A phenylalanine on one of the target's helices, flanked by aliphatic side chains and ringed by polar ones, is the landmark of this site. The target is a head-tail connector protein from Apilactobacillus, possibly just one domain of it, and the binder is a 93-residue minibinder.

Target sequence: MYFDNLVSKVKNAVKIPKEYTDEDTYINNLVKSAKLYVDNALDCIPDGNNDLYIFIIVQIAIFNYLNIDSNKATEYPIYITNAINQLKYI

Starting binder: SNKEALLRALENVEKAAEQVIKDDWETTSEEARQKIKDILAAMREAIEAGDLKELIKKFTSLLGALLSNDLASIELGEAGGDFLGVYQEAVNN

This is the structural model for those sequences.
């Protein structure tokens, strides 16, 4: 699945100009990885239009793009975990 | 109290949303800004009323309004996730 709407959201959050496309493929791969991580945490995969689901995928992708701090915990921070947990209570 | 904790968490969501709108002012329509403001006010009203079902519906609507306008940031993710943590404690109380 091509995620150019989600790539656009990640780019805006990390301050990459819209016209700078050199990292689009890399960011798309982060979005794909984020989607897989969320999907594996869920019993039922939400509709692709679910706003909380999209929000979580985008936030994980943002975190991974900016997570230069690989020497901290191997788990996502609590604000991501809280959001995934909320999604389980659809 | 749960209400006080929710109001503090909402304040942080409001601040993060206002900052991302400020950062993207030229690309954010007045209609989008007003919609986001109205949803935040509806969330405050839901908290004051103790209506947790309405609160989560309005929070989800807030996320939709932000996402449809490409309004995203780390700070918004942090504030939103922390708000959900407080919400979950209020529901489980």
């Amino acid at each position: 699945m091509y995620f150019d709407n989600l790539v656009s959201k990640v780019k805006n959050a990390v301050k990459i100009p819209k016209e700078y496309t050199d990292e689009d493929t890399y960011i798309n791969n982060l979005v794909k990885s984020a989607k897989l991580y969320v999907d594996n945490a869920l019993d039922c995969i939400p509709d692709g239009n679910n706003d909380l689901y999209i929000f979580i995928i985008v936030q994980i992708a943002i975190f991974n793009y900016l997570n230069i701090d690989s020497n901290k915990a191997t788990e996502y921070p609590i604000y991501i975990t809280n959001a995934i947990n909320q999604l389980k209570y659809i | 109290s749960n209400k006080e904790a929710l109001l503090r968490a909402l304040e942080n969501v409001e601040k993060a949303a206002e900052q991302v709108i400020k950062d993207d002012w030229e690309t954010t329509s007045e209609e989008a800004r007003q919609k986001i403001k109205d949803i935040l006010a509806a969330m405050r009203e839901a908290i004051e009323a103790g209506d947790l079902k309405e609160l989560i519906k309005k929070f989800t609507s807030l996320l939709g309004a932000l996402l449809s306008n490409d309004l995203a940031s780390i700070e918004l993710g942090e504030a939103g996730g922390d708000f959900l943590g407080v919400y979950q404690e209020a529901v489980n109380n």

Every structure and binding effect described here is computed, so however believable it looks, none has been measured.

At the start, the binder's third helix lays Leu63 and Leu67 against that landmark, the target's Phe55. Its first helix and the loop after the third face the target's Lys9, Asn12 and Lys15, while its fourth helix runs past the target's Leu66 and Tyr79 to Gln86. Each mutant is built on and compared with the working design, the best so far.

What happens on changing the binder's isoleucine 21 to valine and threonine 60 to isoleucine? The mutant comes out ahead in the prediction and becomes the working design. Position 21, in the first helix, has no lasting target contact either way, and position 60, in the third, only grazes the target's Asp51 before and after. The contacts do not explain the gain.

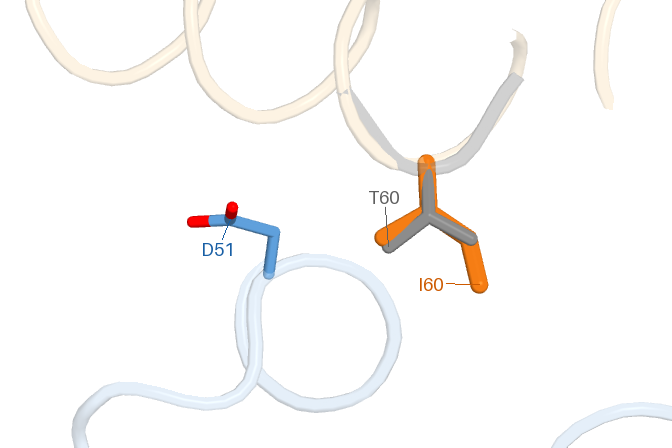
Threonine 60 to isoleucine beside the target's Asp51, with the old side chain gray, the new one orange and target residues blue, as in all the close-ups. The close-ups each come from a single predicted structure, whose polar contacts are dashed; some don't hold up in repeat predictions, and the text doesn't count them.

How does the fourth helix take glutamate 78 to aspartate, leucine 84 to alanine and tyrosine 87 to phenylalanine? Predicted binding is far weaker, and the edits are dropped. The original residues rested against the target's Tyr79, Ala83 and Gln86, whereas the mutant cannot be placed reliably. Each edit trims a side chain, so lost surface is a plausible cause, but no single edit can be blamed.

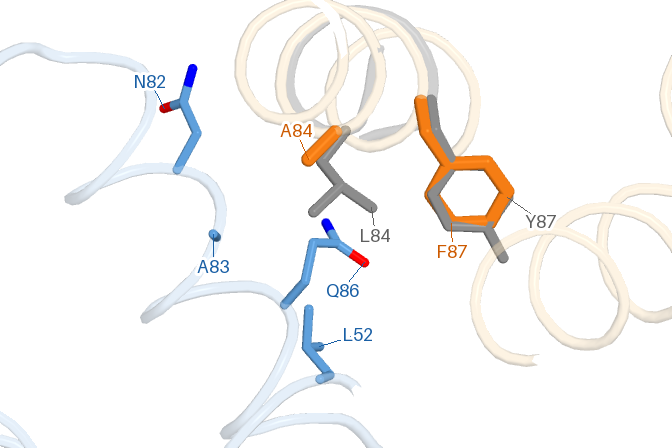
Leucine 84 to alanine and tyrosine 87 to phenylalanine, with the target's Leu52, Asn82, Ala83 and Gln86.

What about leucine 67 to threonine with leucine 84 to tryptophan? The result is a large predicted loss, and both leucines stay. Leu67 lay against the target's Lys9, Asp51, Ile54 and Phe55, and Leu84 against Ala83 and Gln86. No dependable binding arrangement emerges. Threonine may underfill one space, or tryptophan overfill the other.

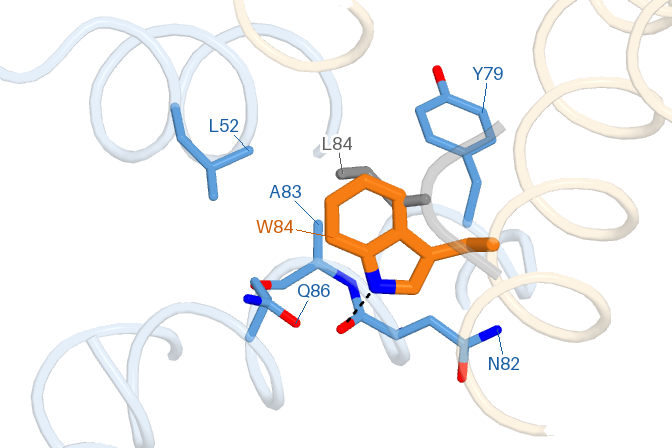
Leucine 84 to tryptophan among the target's Leu52, Tyr79, Asn82, Ala83 and Gln86.

What does isoleucine 56 to serine do in the third helix? It scores below the working design and is set aside. Ile56 leaned on the target's Gln86, which the small, polar serine no longer holds. The binder's Gln88 also loses its hydrogen bonds to Asn82 and Gln86, although Ile60 picks up the target's Leu52. Nonpolar bulk at 56 probably steadies this end of the interface.

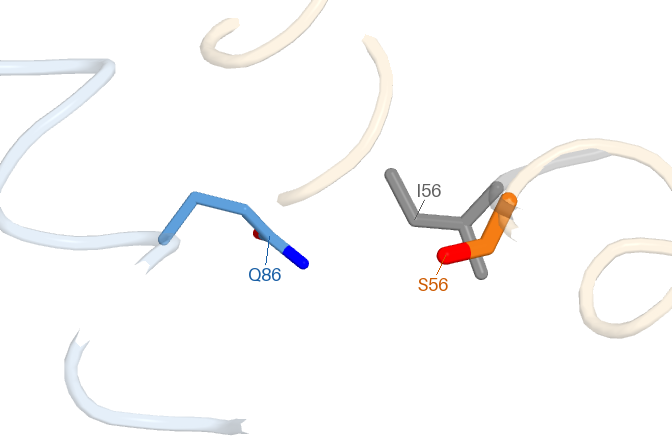
Isoleucine 56 to serine beside the target's Gln86.

How does glutamine 88 to arginine fare in the fourth helix? It is predicted to be advantageous and is carried forward. Glutamine hydrogen-bonded to the target's Gln86 and the backbone of Asn82. Arginine keeps the Gln86 bond, gives up the other and lies against the target's Tyr89. Its long chain and flat guanidinium group suit an aromatic neighbor, which may account for the gain.

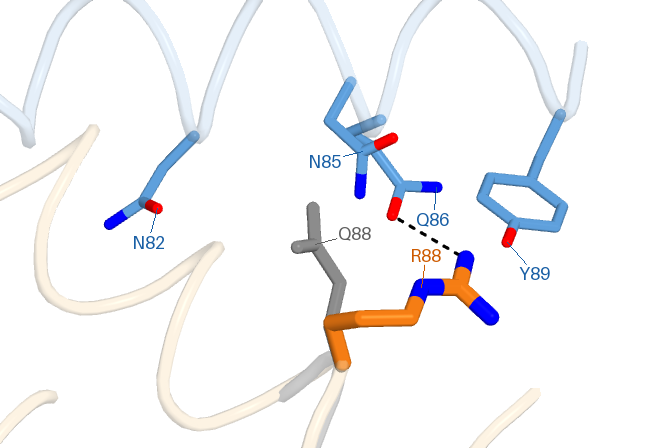
Glutamine 88 to arginine with the target's Asn82, Asn85, Gln86 and Tyr89.

What follows from aspartate 24 to asparagine in the first helix? The prediction hardly moves, so aspartate stays. Both side chains hydrogen-bond to the target's Asn12, a neutral amide that needs no charge on its partner.

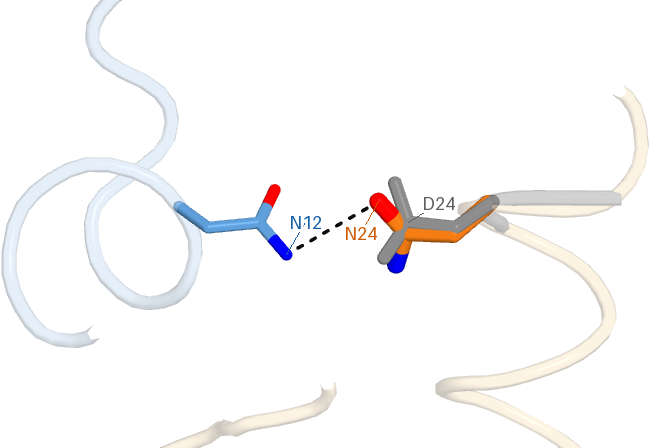
Aspartate 24 to asparagine facing the target's Asn12.

And aspartate 24 to glutamate, together with leucine 71 to methionine in the loop? The mutant scores level with the working design and is not adopted. The longer Glu24 loses the hydrogen bond to the target's Asn12, and Met71 loses the leucine's faint contact with it. New contacts may compensate: the binder's Asp70 gains a hydrogen bond to Asn12 and nestles against Ser8, while Ala72 meets the target's Lys9.

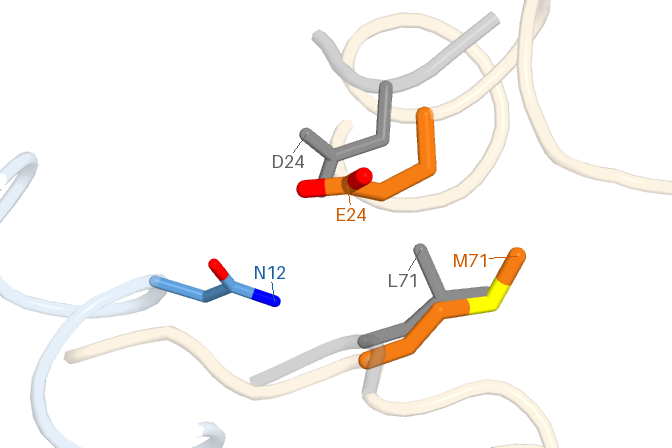
Aspartate 24 to glutamate and leucine 71 to methionine near the target's Asn12.

What is the effect of arginine 88 to lysine? The mutant falls far behind in the prediction, and arginine remains. Lysine keeps neither the hydrogen bond to the target's Gln86 nor the contact with Tyr89, and merely brushes Asn85. Since both residues are positive, arginine's shape and hydrogen-bonding reach seem to matter more than its charge.

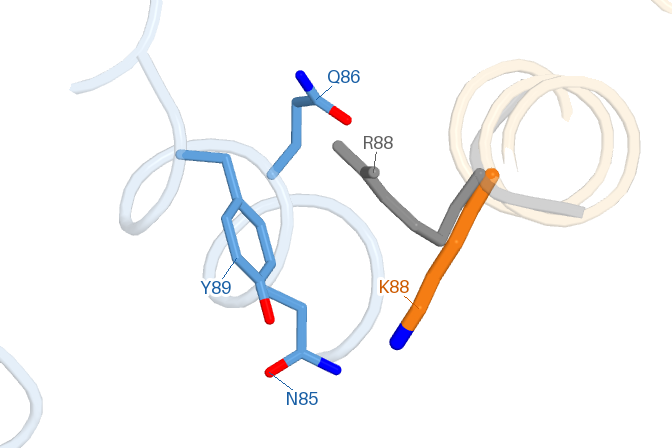
Arginine 88 to lysine with the target's Asn85, Gln86 and Tyr89.

How does the third helix respond to isoleucine 60 to methionine? The edit is predicted to be tolerated, without benefit, and is not kept. Isoleucine skimmed the target's Asp51 and Ile90, while flexible methionine settles against Leu52 and Ile90. The binder's Ile56 loses Gln86, however, so one contact may simply offset another.

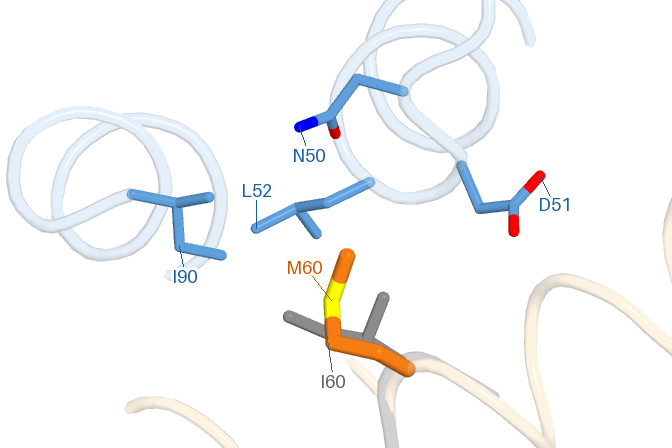
Isoleucine 60 to methionine with the target's Asn50, Asp51, Leu52 and Ile90.

What comes of alanine 72 to asparagine in the loop? Predicted binding is about the same, so alanine stays. It lightly touched the target's Lys9 and Ala13, whereas asparagine hydrogen-bonds to Gln59. The binder's Leu76 gains the target's Phe55, but Leu67 loses its packing against Lys9, and Asp70 its bond to Ser8. An added hydrogen bond need not bring a net gain.

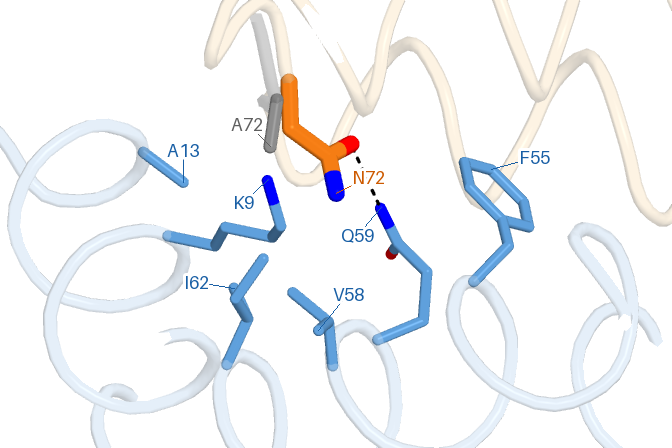
Alanine 72 to asparagine with target residues including Lys9, Ala13 and Gln59.

What if leucine 63 to phenylalanine is paired with aspartate 70 to glutamine? Predicted binding is much weaker, and the pair is discarded. Leu63 touched the target's Leu52 and Phe55, but the ring keeps only Phe55. In the loop, neutral Gln70 retains the backbone hydrogen bond to the target's Asn12 while losing the Lys9 salt bridge and the Ser8 bond. This mutant alone cannot apportion the loss.

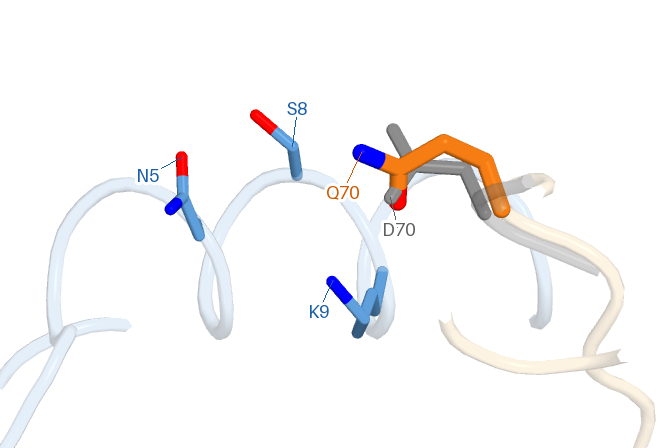
Aspartate 70 to glutamine with the target's Asn5, Ser8 and Lys9.

How do leucine 63 to isoleucine and leucine 84 to lysine fare? They are predicted to be very damaging and are left out. The leucines covered the target's Leu52, Phe55, Ala83 and Gln86, and without them the binder has no convincing placement. Isoleucine branches closer to the backbone, and lysine brings charge to a nonpolar contact, so either could spoil the fit.

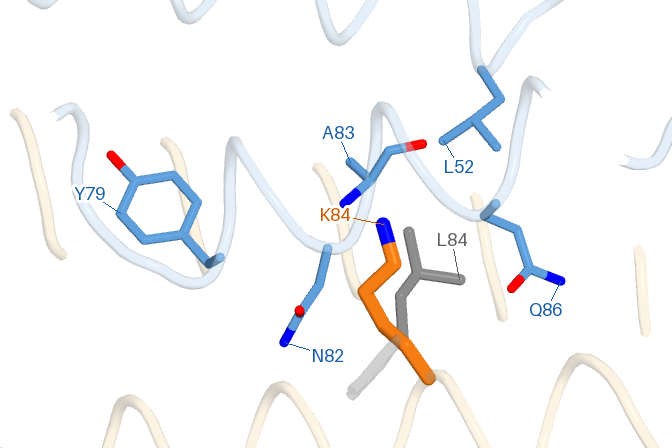
Leucine 84 to lysine among the target's Leu52, Tyr79, Asn82, Ala83 and Gln86.

What results from leucine 67 to tyrosine with glutamate 78 to aspartate? The mutant scores far below the working design, which stands. Tyr67 keeps the target's Lys9, Ile54 and Phe55, trades Asp51 for Val58 and hydrogen-bonds to Gln59. The binder's Ser73 loses its own bond to Gln59, and Ala72 gains Lys9 and Asn12. Asp78 still touches the target's Tyr79, so suspicion falls on the bulky ring disturbing the loop, though that is unproven.

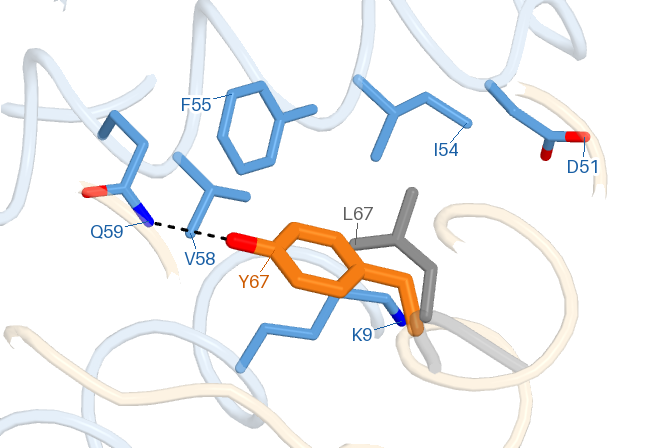
Leucine 67 to tyrosine with the target's Lys9, Asp51, Ile54, Phe55, Val58 and Gln59.

What about isoleucine 60 to alanine with glutamate 78 to isoleucine? There is no clear predicted gain or loss, and neither edit is kept. Ala60 still grazes the target's Asp51 but not Ile90, and the binder's Ile78 meets Tyr79 as glutamate did. Unless the effects cancel, neither bulk at 60 nor charge at 78 is essential.

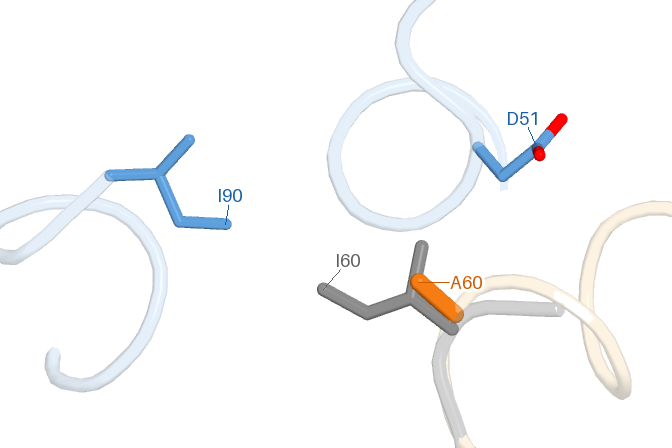
Isoleucine 60 to alanine with the target's Asp51 and Ile90.

How do aspartate 24 to asparagine, alanine 72 to valine and isoleucine 74 to phenylalanine act together? They bring a predicted gain, and all three enter the working design. Asn24 keeps the bond to the target's Asn12, and Val72 sits firmly against Lys9 and Ala13, which alanine only skimmed. Phe74, in the fourth helix, adds the target's Ile62 to the existing Leu66 contact, and the binder's Leu76 reaches Phe55. Since Asn24 alone changed little, fuller nonpolar packing at 72, 74 or both is the likely source.

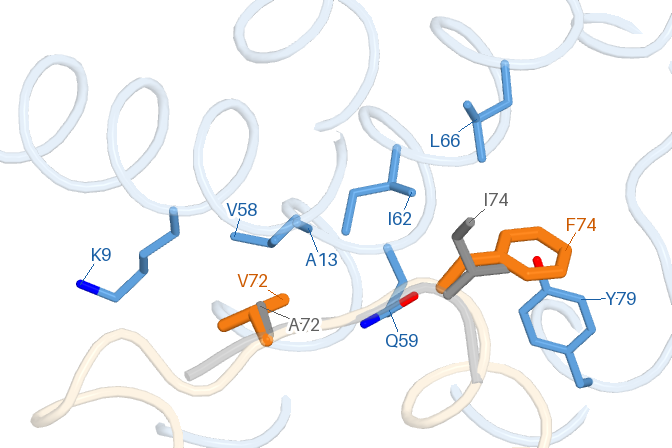
Isoleucine 74 to phenylalanine and alanine 72 to valine, with target residues including Lys9, Ala13, Ile62 and Leu66.

What does glutamate 78 to arginine do? Predicted binding is essentially unchanged, and glutamate stays. Arginine also rests on the target's Tyr79, although the binder's Leu76 slips off Phe55. Tolerance of a reversed charge suggests that this contact relies on the side chain's carbon atoms.

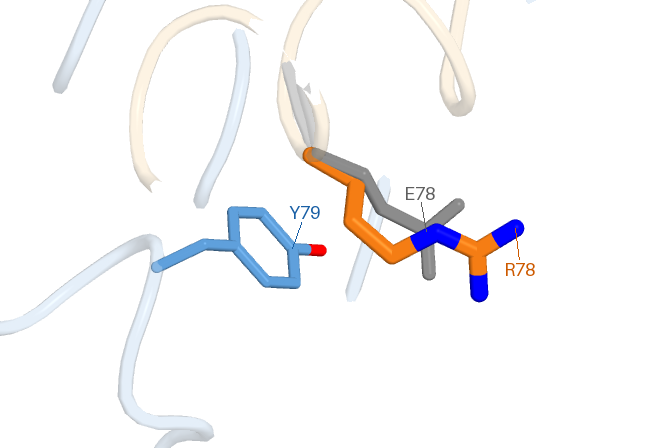
Glutamate 78 to arginine beside the target's Tyr79.

How does the fourth helix handle leucine 76 to asparagine with leucine 84 to isoleucine? The mutant comes out far behind in the prediction and is dropped. The leucines lay against the target's Phe55, Ala83 and Gln86, and the mutant's position is too uncertain to assign new contacts. A polar amide beside Phe55 or altered branching at 84 could be responsible.

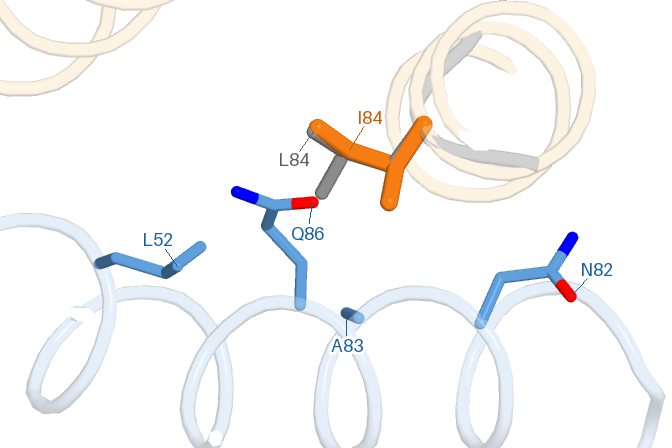
Leucine 84 to isoleucine, overlaid on the earlier design's pose, with the target's Leu52, Asn82, Ala83 and Gln86.

What happens with aspartate 70 to serine in the loop? It is predicted to be tolerated but no better, so aspartate remains. Serine loses the salt bridge to the target's Lys9 and keeps the backbone hydrogen bond to Asn12. The bridge therefore looks dispensable here, hinting that the earlier loss came from Phe63 or from glutamine's extra size.

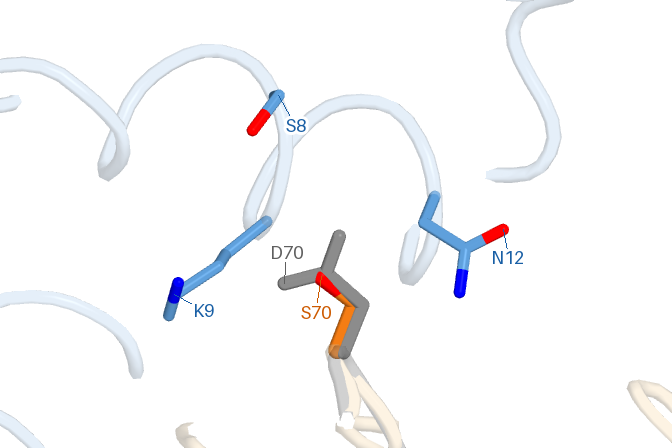
Aspartate 70 to serine with the target's Ser8, Lys9 and Asn12.

The best design overall carries Val21, Asn24, Ile60, Val72, Phe74 and Arg88. It scores far above the starting binder in the prediction, with a confidently modelled interface.

Final binder: SNKEALLRALENVEKAAEQVVKDNWETTSEEARQKIKDILAAMREAIEAGDLKELIKKFISLLGALLSNDLVSFELGEAGGDFLGVYREAVNN

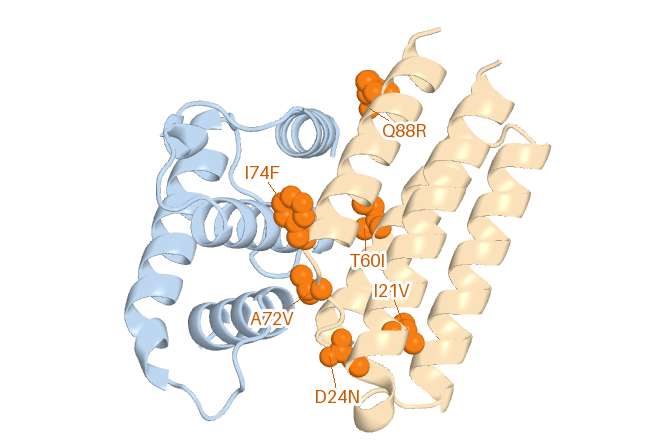
The whole final complex, with the target pale blue, the binder pale orange and side chains that differ from the start as orange spheres.

For this target, the predictions favor a nonpolar center: binder leucines at 63, 67 and 76 around the target's Phe55, and at 84 against Ala83 and Gln86. Every mutant that replaced one of these fared far worse, though each carried other edits too. Valine at 72 and phenylalanine at 74 are favored as a pair, extending the cover to the target's Ala13 and Ile62. The clearest single-edit evidence supports isoleucine at 56 beside the target's Gln86, and arginine at 88, spanning Gln86 and Tyr89.

The edges are more forgiving. Binder position 24 accepts an acid or an amide near the target's Asn12, 70 accepts aspartate or serine, 60 takes small or large nonpolar residues, and 78 takes either charge or isoleucine. The predictions argue against serine at 56, lysine at 88, and changes to the size, branching or polarity of the central leucines.